# Reshaping an antibody's contacts with YeiL

The target is YeiL, a DNA-binding transcriptional activator from Bacillaceae, or possibly one domain of it: MKNIQDEKLLQTTLQKYKLDKIVDLEKKPPFSLQYYDANEVILHEGTELESLLFLVDGKVKVTSSVATGKSLLLRFVQPFSIIGDIELIRNVSVQSQIKAVEKSLLIGLPRDYVRKTRIRSPFSECVRFSYTWDFKILTTSLLLPS

The starting binder is an antibody Fv: VH: QVQLQESGPGLVKPSETLSLTCTVSGFPLTNYALHWVRQAPGKGLEWLGVIYTGGNPEYNTPFTSRLTISVDTSKNQFSLKLSSVTAADTAVYYCARLGQNGFDHWGQGTLVTVSS VL: EIVLTQSPDFQSVTPKEKVTITCRASQSGSYNVHWYQQKPDQSPKLLIKHNSELASGIPSRFSGSGSGTDFTLTINSLEAEDAATYYCQQDDDYPFTFGQGTKLEIK

Co-folded model of the target and the binder:
């Protein structure tokens, strides 16, 4: 994983995928821009999720452990996608391995920011991280226009 | 805080089964995978395997026929069993929790000696 | 299986000197390594995450670099307490593997 210091690419990508509909960009969320090479593990099964991830370029695969000691390929995932949203809502560890299939670009938003942030926008209240707010973010993400 | 503690007999006879437990606290064991790593005296670290949150294990290839890793949620414990041991299995055995970026929590380790 | 080869196996060093330890993966590709310090009769301690990120509570004299198959741990201005064995480790491919270790002693 390589953190990329490219503010122009970050802003262009945030606009392309309309992340202002997910988070309040005026609060300058502490986004990171991360790139992974093919075959790098992005998330390990059974670990603590540290950031909410947005797949914005490339392709990843999702695998899960099985009783036989082998891994089961569940699906491939392409842009735009949110990774780790279920774990944040259910407050559980990473449920599946996420591995880059090709060079992939992700935006990360720290878990603590997502949990502690109260987004003050015309459409939201001053809120601690809650399942209602997370449900709105997840519902919007699941209904993505891409 | 997150704590891991290995326990088990310090001496095991050849051909018998080595049996260890890792008692955990400070995190819900059903939410995290747990790994086992060993270190022969004067040697390096060797990854043995993992048990995932669903109770599925994965083992390092040389151990697939002899190693069993399991979990007991009622006791907050993970277990390791290694059958048909030899002197080559003499090592300090660690349980460890993998973070997003490396093994960030380790037990203190327990020495198991395989001797007649 | 990915073999990690460290260099050197052993180094005797004078305090305040700069120490460099290398780790090389056996197969082509892009890997990430983590670095651990282990003192005698102690558990390994995570030093460096994902090639270059300093673990919490680790002094800034430690740094990591590298990408692909070649990685480096650097100790700027070695202190006596840094006498230990150092391991690199990868978790991108199963089985997870460790380097053979580099032992540092103080002259």

Numbering runs sequentially along each chain, and antibody residues are labeled heavy or light. The site centers on the target's largely polar stretch from Asp37 to Glu50. Both chains meet target His44, with the light chain extending toward target Met1 and Lys99, and the heavy chain toward target Ser65 and Ser93. All structures and binding effects here are computed and have not been tested experimentally.

Each candidate modifies the parent sequence, meaning the best design so far.

## Heavy Asn31Ser, light Asp93Phe

What serine in place of heavy Asn31 and phenylalanine in place of light Asp93 do, basically, is sharply reduce predicted binding. The parent's Asn31 backbone hydrogen-bonds to target Ser93, while Asp93 forms a salt bridge with target Lys99. Phenylalanine cannot replace that charge, but without a reliable model the cause stays uncertain.

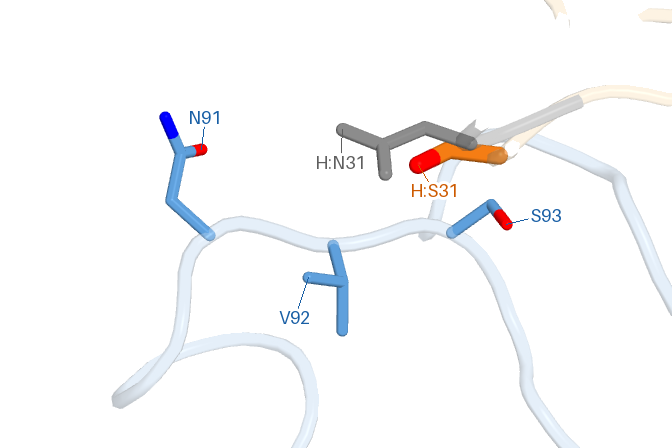
Serine (orange) in place of heavy Asn31 (gray), with target Asn91, Val92 and Ser93 (blue). Only one of the repeated predictions is pictured each time, with dashes for its possible hydrogen bonds; the description keeps to bonds found in a majority of the models.

## Heavy Ala33Leu, light Asn32Lys

A quick pass on leucine in place of heavy Ala33 and lysine in place of light Asn32: they seem to hurt predicted binding badly. Ala33 sits backbone to backbone with target Gly46, and Asn32 hydrogen-bonds to target Met1 and Glu40. Longer side chains may not fit, though no dependable structure emerges.

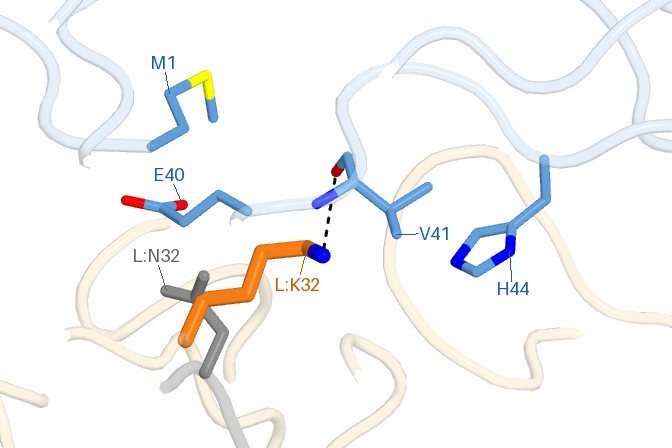
Lysine in place of light Asn32, with target Met1, Glu40, Val41 and His44.

## Heavy Gly54Asn, heavy Asn101His

When asparagine is introduced in place of heavy Gly54 and histidine in place of heavy Asn101, predicted binding improves. Neither original residue holds a consistent contact. Asn54 adds a hydrogen bond to target Ser65, a plausible benefit, while His101 grazes target Met1. Both changes carry forward.

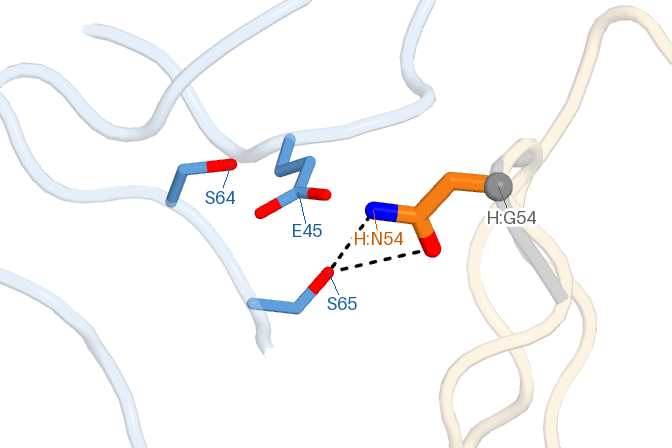
Asparagine in place of heavy Gly54, with target Glu45, Ser64 and Ser65.

## Heavy His101Tyr, light Phe96Trp

The effect of tyrosine in place of heavy His101 and tryptophan in place of light Phe96 is much weaker predicted binding. Tyr101 only brushes target Met1 and Tyr36, and Trp96 rests against target His44 as phenylalanine does. Heavy Gln100 loses a hydrogen bond to target Glu50's backbone, so the added bulk may disturb its loop.

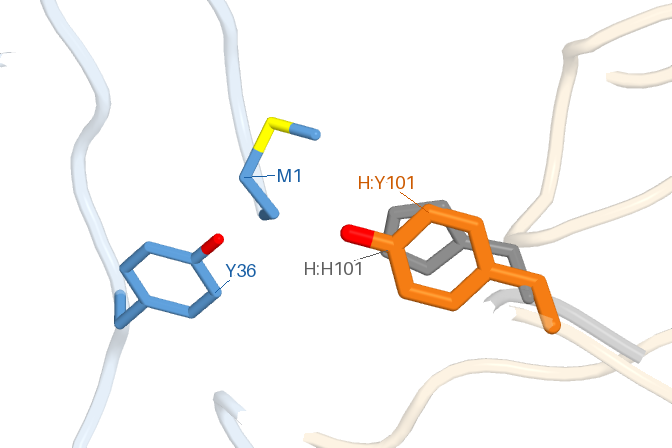
Tyrosine in place of heavy His101, with target Met1 and Tyr36.

## Heavy Tyr52Asp, light Tyr94Phe

Aspartate in place of heavy Tyr52, with phenylalanine in place of light Tyr94, seems to hurt predicted binding severely. The parent's Tyr52 lies against target Glu45 and Ser65, while Tyr94 skims target His44 and Gln97. The candidate cannot be placed reliably, but an acid beside Glu45 could trade packing for repulsion.

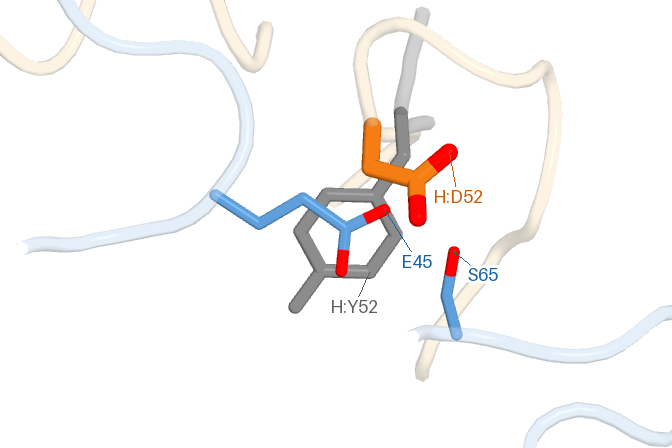
Aspartate in place of heavy Tyr52, overlaid on the parent's pose, with target Glu45 and Ser65.

## Heavy Pro57Thr, light Asn51Ala

With threonine in place of heavy Pro57 and alanine in place of light Asn51, modeled binding improves. Position 57 stays peripheral and position 51 has no lasting contact, so direct contacts don't explain the gain. Elsewhere, light Ser30 exchanges a hydrogen bond to target Asp37 for one from its backbone to target Asn39, and light Asn32 loses its bond to target Glu40. Both changes join the parent sequence.

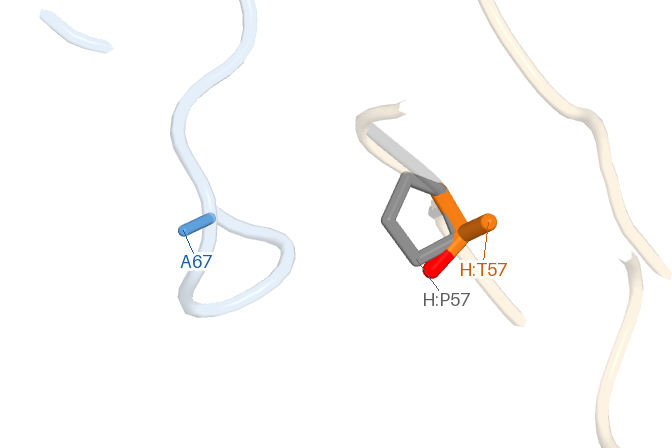
Threonine in place of heavy Pro57, with target Ala67.

## Heavy His101Tyr, light Gly29Val

What tyrosine in place of heavy His101 and valine in place of light Gly29 do is greatly reduce expected binding. His101 lightly touches target Met1, Tyr36 and Ile42, and Gly29 has no regular partner. No trustworthy complex emerges. Valine might restrict a loop shape that glycine allows.

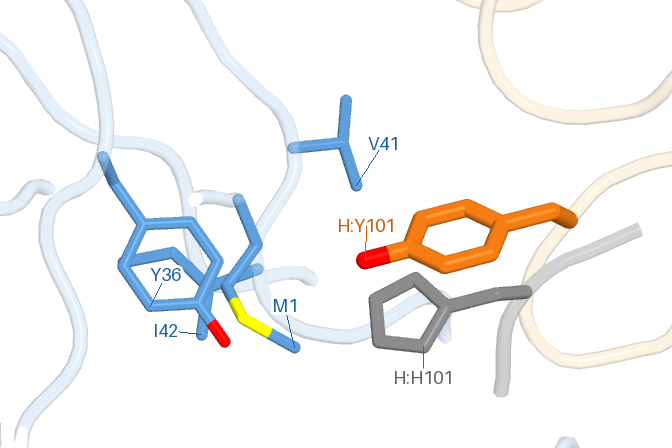
Tyrosine in place of heavy His101, with target Met1, Tyr36, Val41 and Ile42.

## Heavy Leu98Asn, light Asp93Ser

A quick pass on asparagine in place of heavy Leu98 and serine in place of light Asp93: predicted binding seems far weaker. Leu98 nestles against target His44 and Thr47, and Asp93 engages target Asn39 and Lys99. The new arrangement is unresolved, but losing hydrophobic packing and a charge pair could both matter.

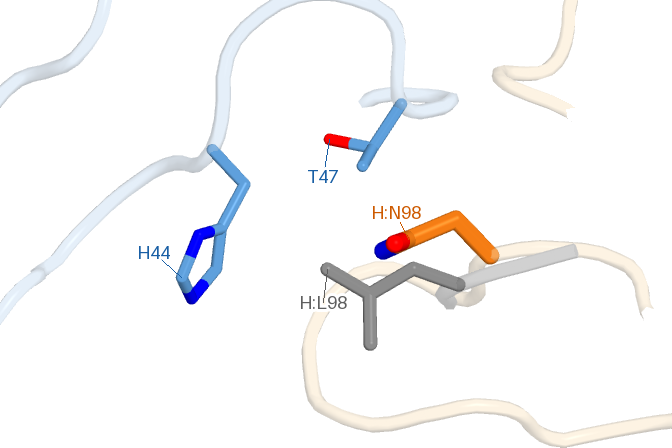
Asparagine in place of heavy Leu98, with target His44 and Thr47.

## Light Tyr31Thr, light Asp92Ile

When threonine stands in place of light Tyr31 and isoleucine in place of light Asp92, predicted binding declines steeply. Thr31 turns glancing contact into hydrogen bonds with target Met1 and Glu40, but light Asn32 loses contacts with both. Ile92 leans on target Asn39, and its nonpolar side chain cannot reproduce aspartate's bond to target Val41's backbone.

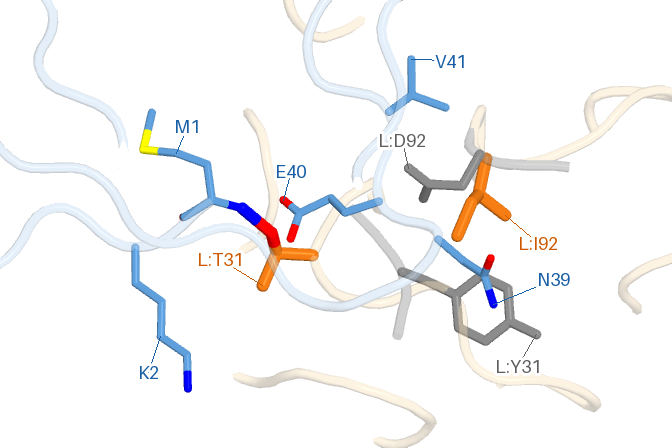
Isoleucine and threonine in place of light Asp92 and Tyr31, with target Met1, Asn39, Glu40 and Val41.

## Heavy Tyr52Asp, light Asn32Ser

Aspartate in place of heavy Tyr52 and serine in place of light Asn32 cut predicted binding drastically. The antibody docks differently, with Asp52 meeting target Leu72 and Leu73 instead of Glu45 and Ser65. Ser32 retains none of asparagine's contacts with target Met1, Glu40 and Val41. The original residues may help set the orientation.

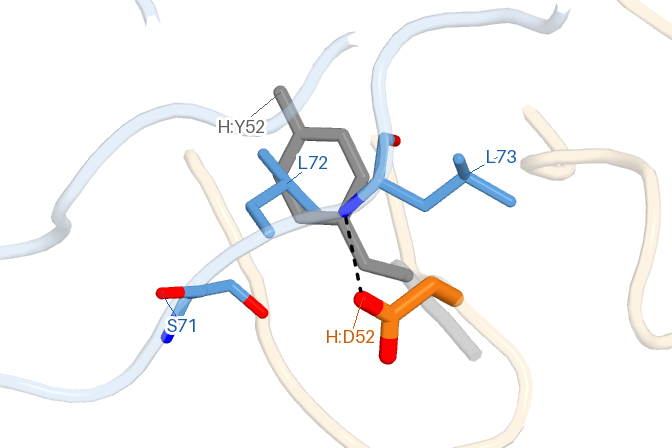
Aspartate in place of heavy Tyr52, with target Ser71, Leu72 and Leu73 and the parent overlaid on the candidate's pose.

## Heavy Glu58Asn, heavy His101Tyr

Asparagine in place of heavy Glu58, with tyrosine in place of heavy His101, seems to help predicted binding. Position 58 still just grazes target Gly69, though shedding a negative charge may suit this acidic site. Tyr101 replaces histidine's faint contacts with packing against target Met1 and a hydrogen bond to target Tyr36. Its earlier setbacks may therefore reflect the accompanying changes. Both changes carry forward.

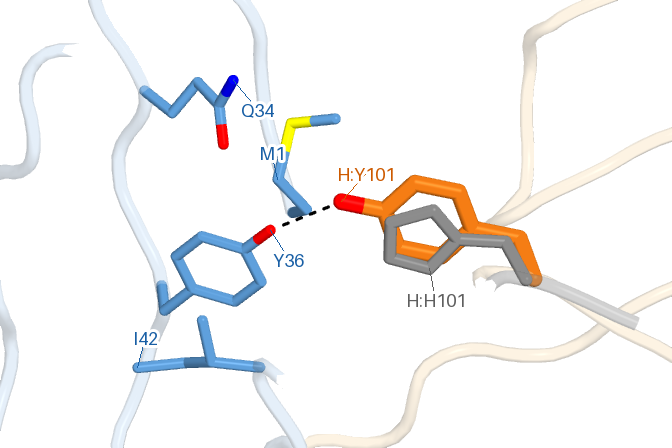
Tyrosine in place of heavy His101, with target Met1, Gln34, Tyr36 and Ile42.

## Heavy Ala33Arg, light Gly29Met

When arginine is put in place of heavy Ala33 and methionine in place of light Gly29, computed binding falls sharply. Gly29 has no stable contact, whereas Ala33 hugs target Gly46. As with leucine at 33, no convincing complex forms, which suggests crowding without isolating it.

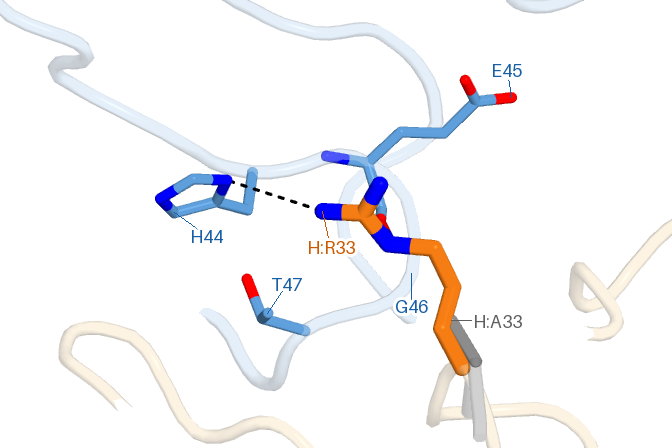
Arginine in place of heavy Ala33, with target His44 through Thr47.

## Heavy Thr53Glu, light Asp91Thr

What glutamate in place of heavy Thr53 and threonine in place of light Asp91 do is greatly weaken predicted binding. Position 53, previously marginal, gains hydrogen bonds to target Ser93 and Gln95, and position 91 swaps packing for a backbone bond to target His44. However, heavy Asn54 and Tyr101 lose their bonds to target Ser65 and Tyr36, perhaps outweighing those gains.

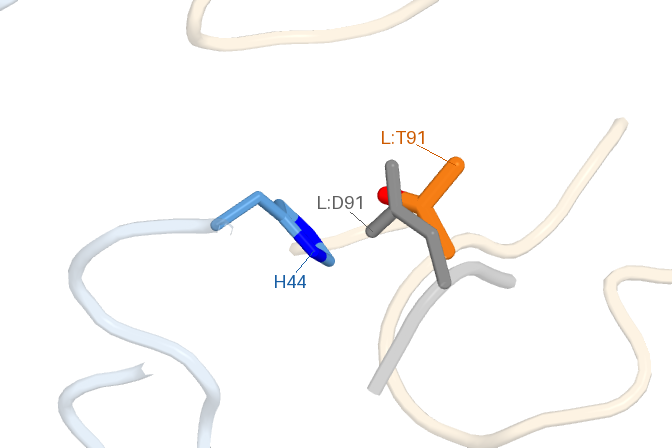
Threonine in place of light Asp91, with target His44.

## Heavy Asn54Gly, light Asp92Ser

A quick pass on glycine in place of heavy Asn54 and serine in place of light Asp92: they seem to hurt predicted binding. Position 54 gives up its hydrogen bond to target Ser65, although heavy Asn56 gains one. Ser92 keeps its backbone bond to target Lys99 but loses the bond to target Val41. Either loss could contribute.

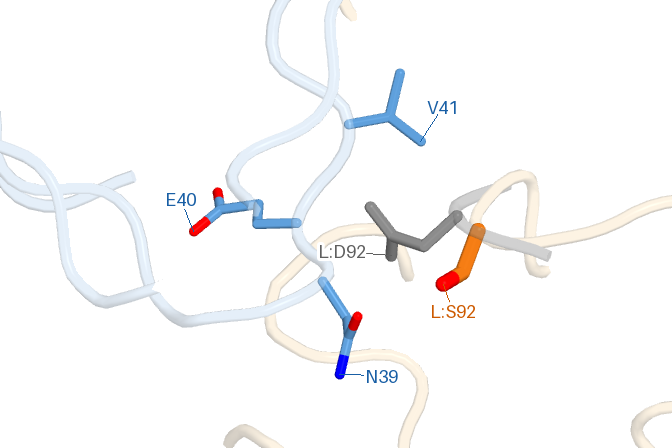
Serine in place of light Asp92, with target Asn39, Glu40 and Val41.

## Heavy Asn56Glu, heavy Arg97Tyr

With glutamate in place of heavy Asn56 and tyrosine in place of heavy Arg97, predicted binding drops steeply. Asn56 hydrogen-bonds to the target backbone at Ser65 and Ala67, and Arg97 pairs with target Glu48. The new geometry is uncertain, but glutamate lacks asparagine's hydrogen-bond donor and tyrosine lacks arginine's charge.

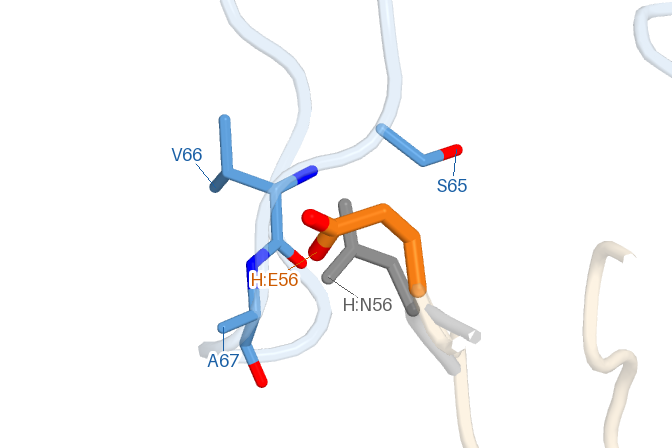
Glutamate in place of heavy Asn56, with target Ser65, Val66 and Ala67.

## Light Tyr31Phe, light Asp92Tyr

The effect of phenylalanine in place of light Tyr31 and tyrosine in place of light Asp92 is far weaker modeled binding. Phe31 gains packing against target Met1, Lys2, Tyr35 and Glu40. Yet position 92 again loses its bond to target Val41, and neighbors lose bonds to target Asn39 and Met1. The extra packing apparently cannot compensate.

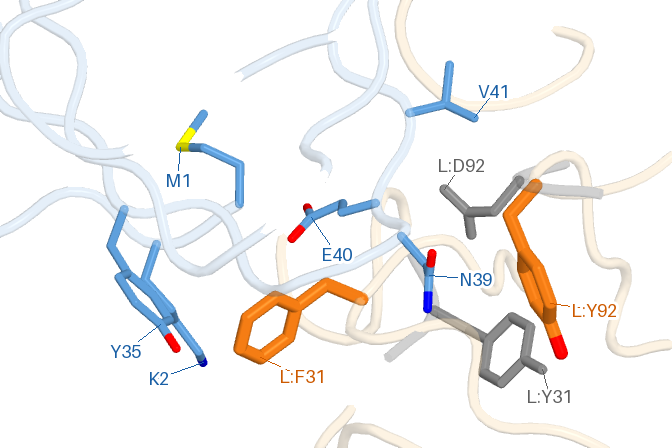
Tyrosine and phenylalanine in place of light Asp92 and Tyr31, with target Met1, Lys2, Tyr35 and Asn39 through Val41.

## Heavy Tyr32Ala, light Tyr31Phe

Alanine in place of heavy Tyr32, with phenylalanine in place of light Tyr31, seems to hurt predicted binding badly. Alanine removes a ring lying against target Thr47, Glu48 and Ser93, a likely cost. Phe31 settles against target Asp37 and Glu40, while heavy Asn54, light Ser30 and light Asn32 lose hydrogen bonds.

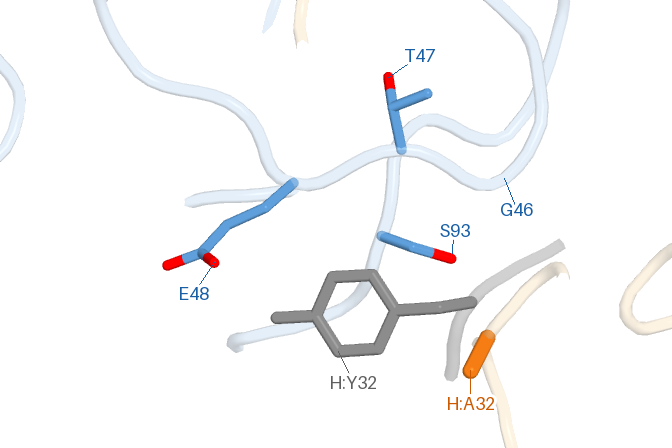
Alanine in place of heavy Tyr32, with target Gly46, Thr47, Glu48 and Ser93.

## The resulting design

The best design carries heavy Asn54, Thr57, Asn58 and Tyr101 plus light Ala51, and is predicted to bind far better than the start: VH: QVQLQESGPGLVKPSETLSLTCTVSGFPLTNYALHWVRQAPGKGLEWLGVIYTNGNTNYNTPFTSRLTISVDTSKNQFSLKLSSVTAADTAVYYCARLGQYGFDHWGQGTLVTVSS VL: EIVLTQSPDFQSVTPKEKVTITCRASQSGSYNVHWYQQKPDQSPKLLIKHASELASGIPSRFSGSGSGTDFTLTINSLEAEDAATYYCQQDDDYPFTFGQGTKLEIK

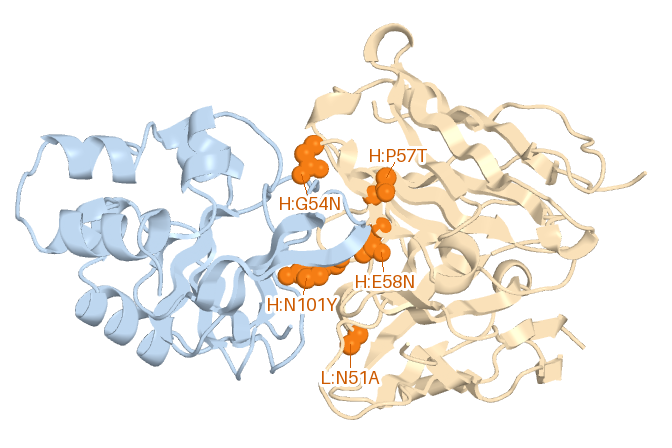
The whole complex, with the target pale blue, the antibody pale orange and changed side chains as orange spheres.

## What YeiL wants from a binder

Because the changes come in pairs, individual preferences remain inferences. On the heavy chain, the predictions favor aromatic rings at 32 and 52, a small residue at 33 against target Gly46, and hydrophobic Leu98 against target His44 and Thr47. They also favor neutral amides at 54 and 56 near target Ser65, a positive charge at 97 facing target Glu48, and Tyr101, when accompanied by Asn58, reaching target Met1 and Tyr36.

On the light chain, they favor a polar network: Asn32 and Asp92 bonding to the target backbone and Asp93 pairing with target Lys99, with Asp91 and Phe96 kept against target His44. They argue against bulk at heavy 33 or light 29, acids at heavy 52, 53 or 56, and new contacts that come at the expense of existing hydrogen bonds.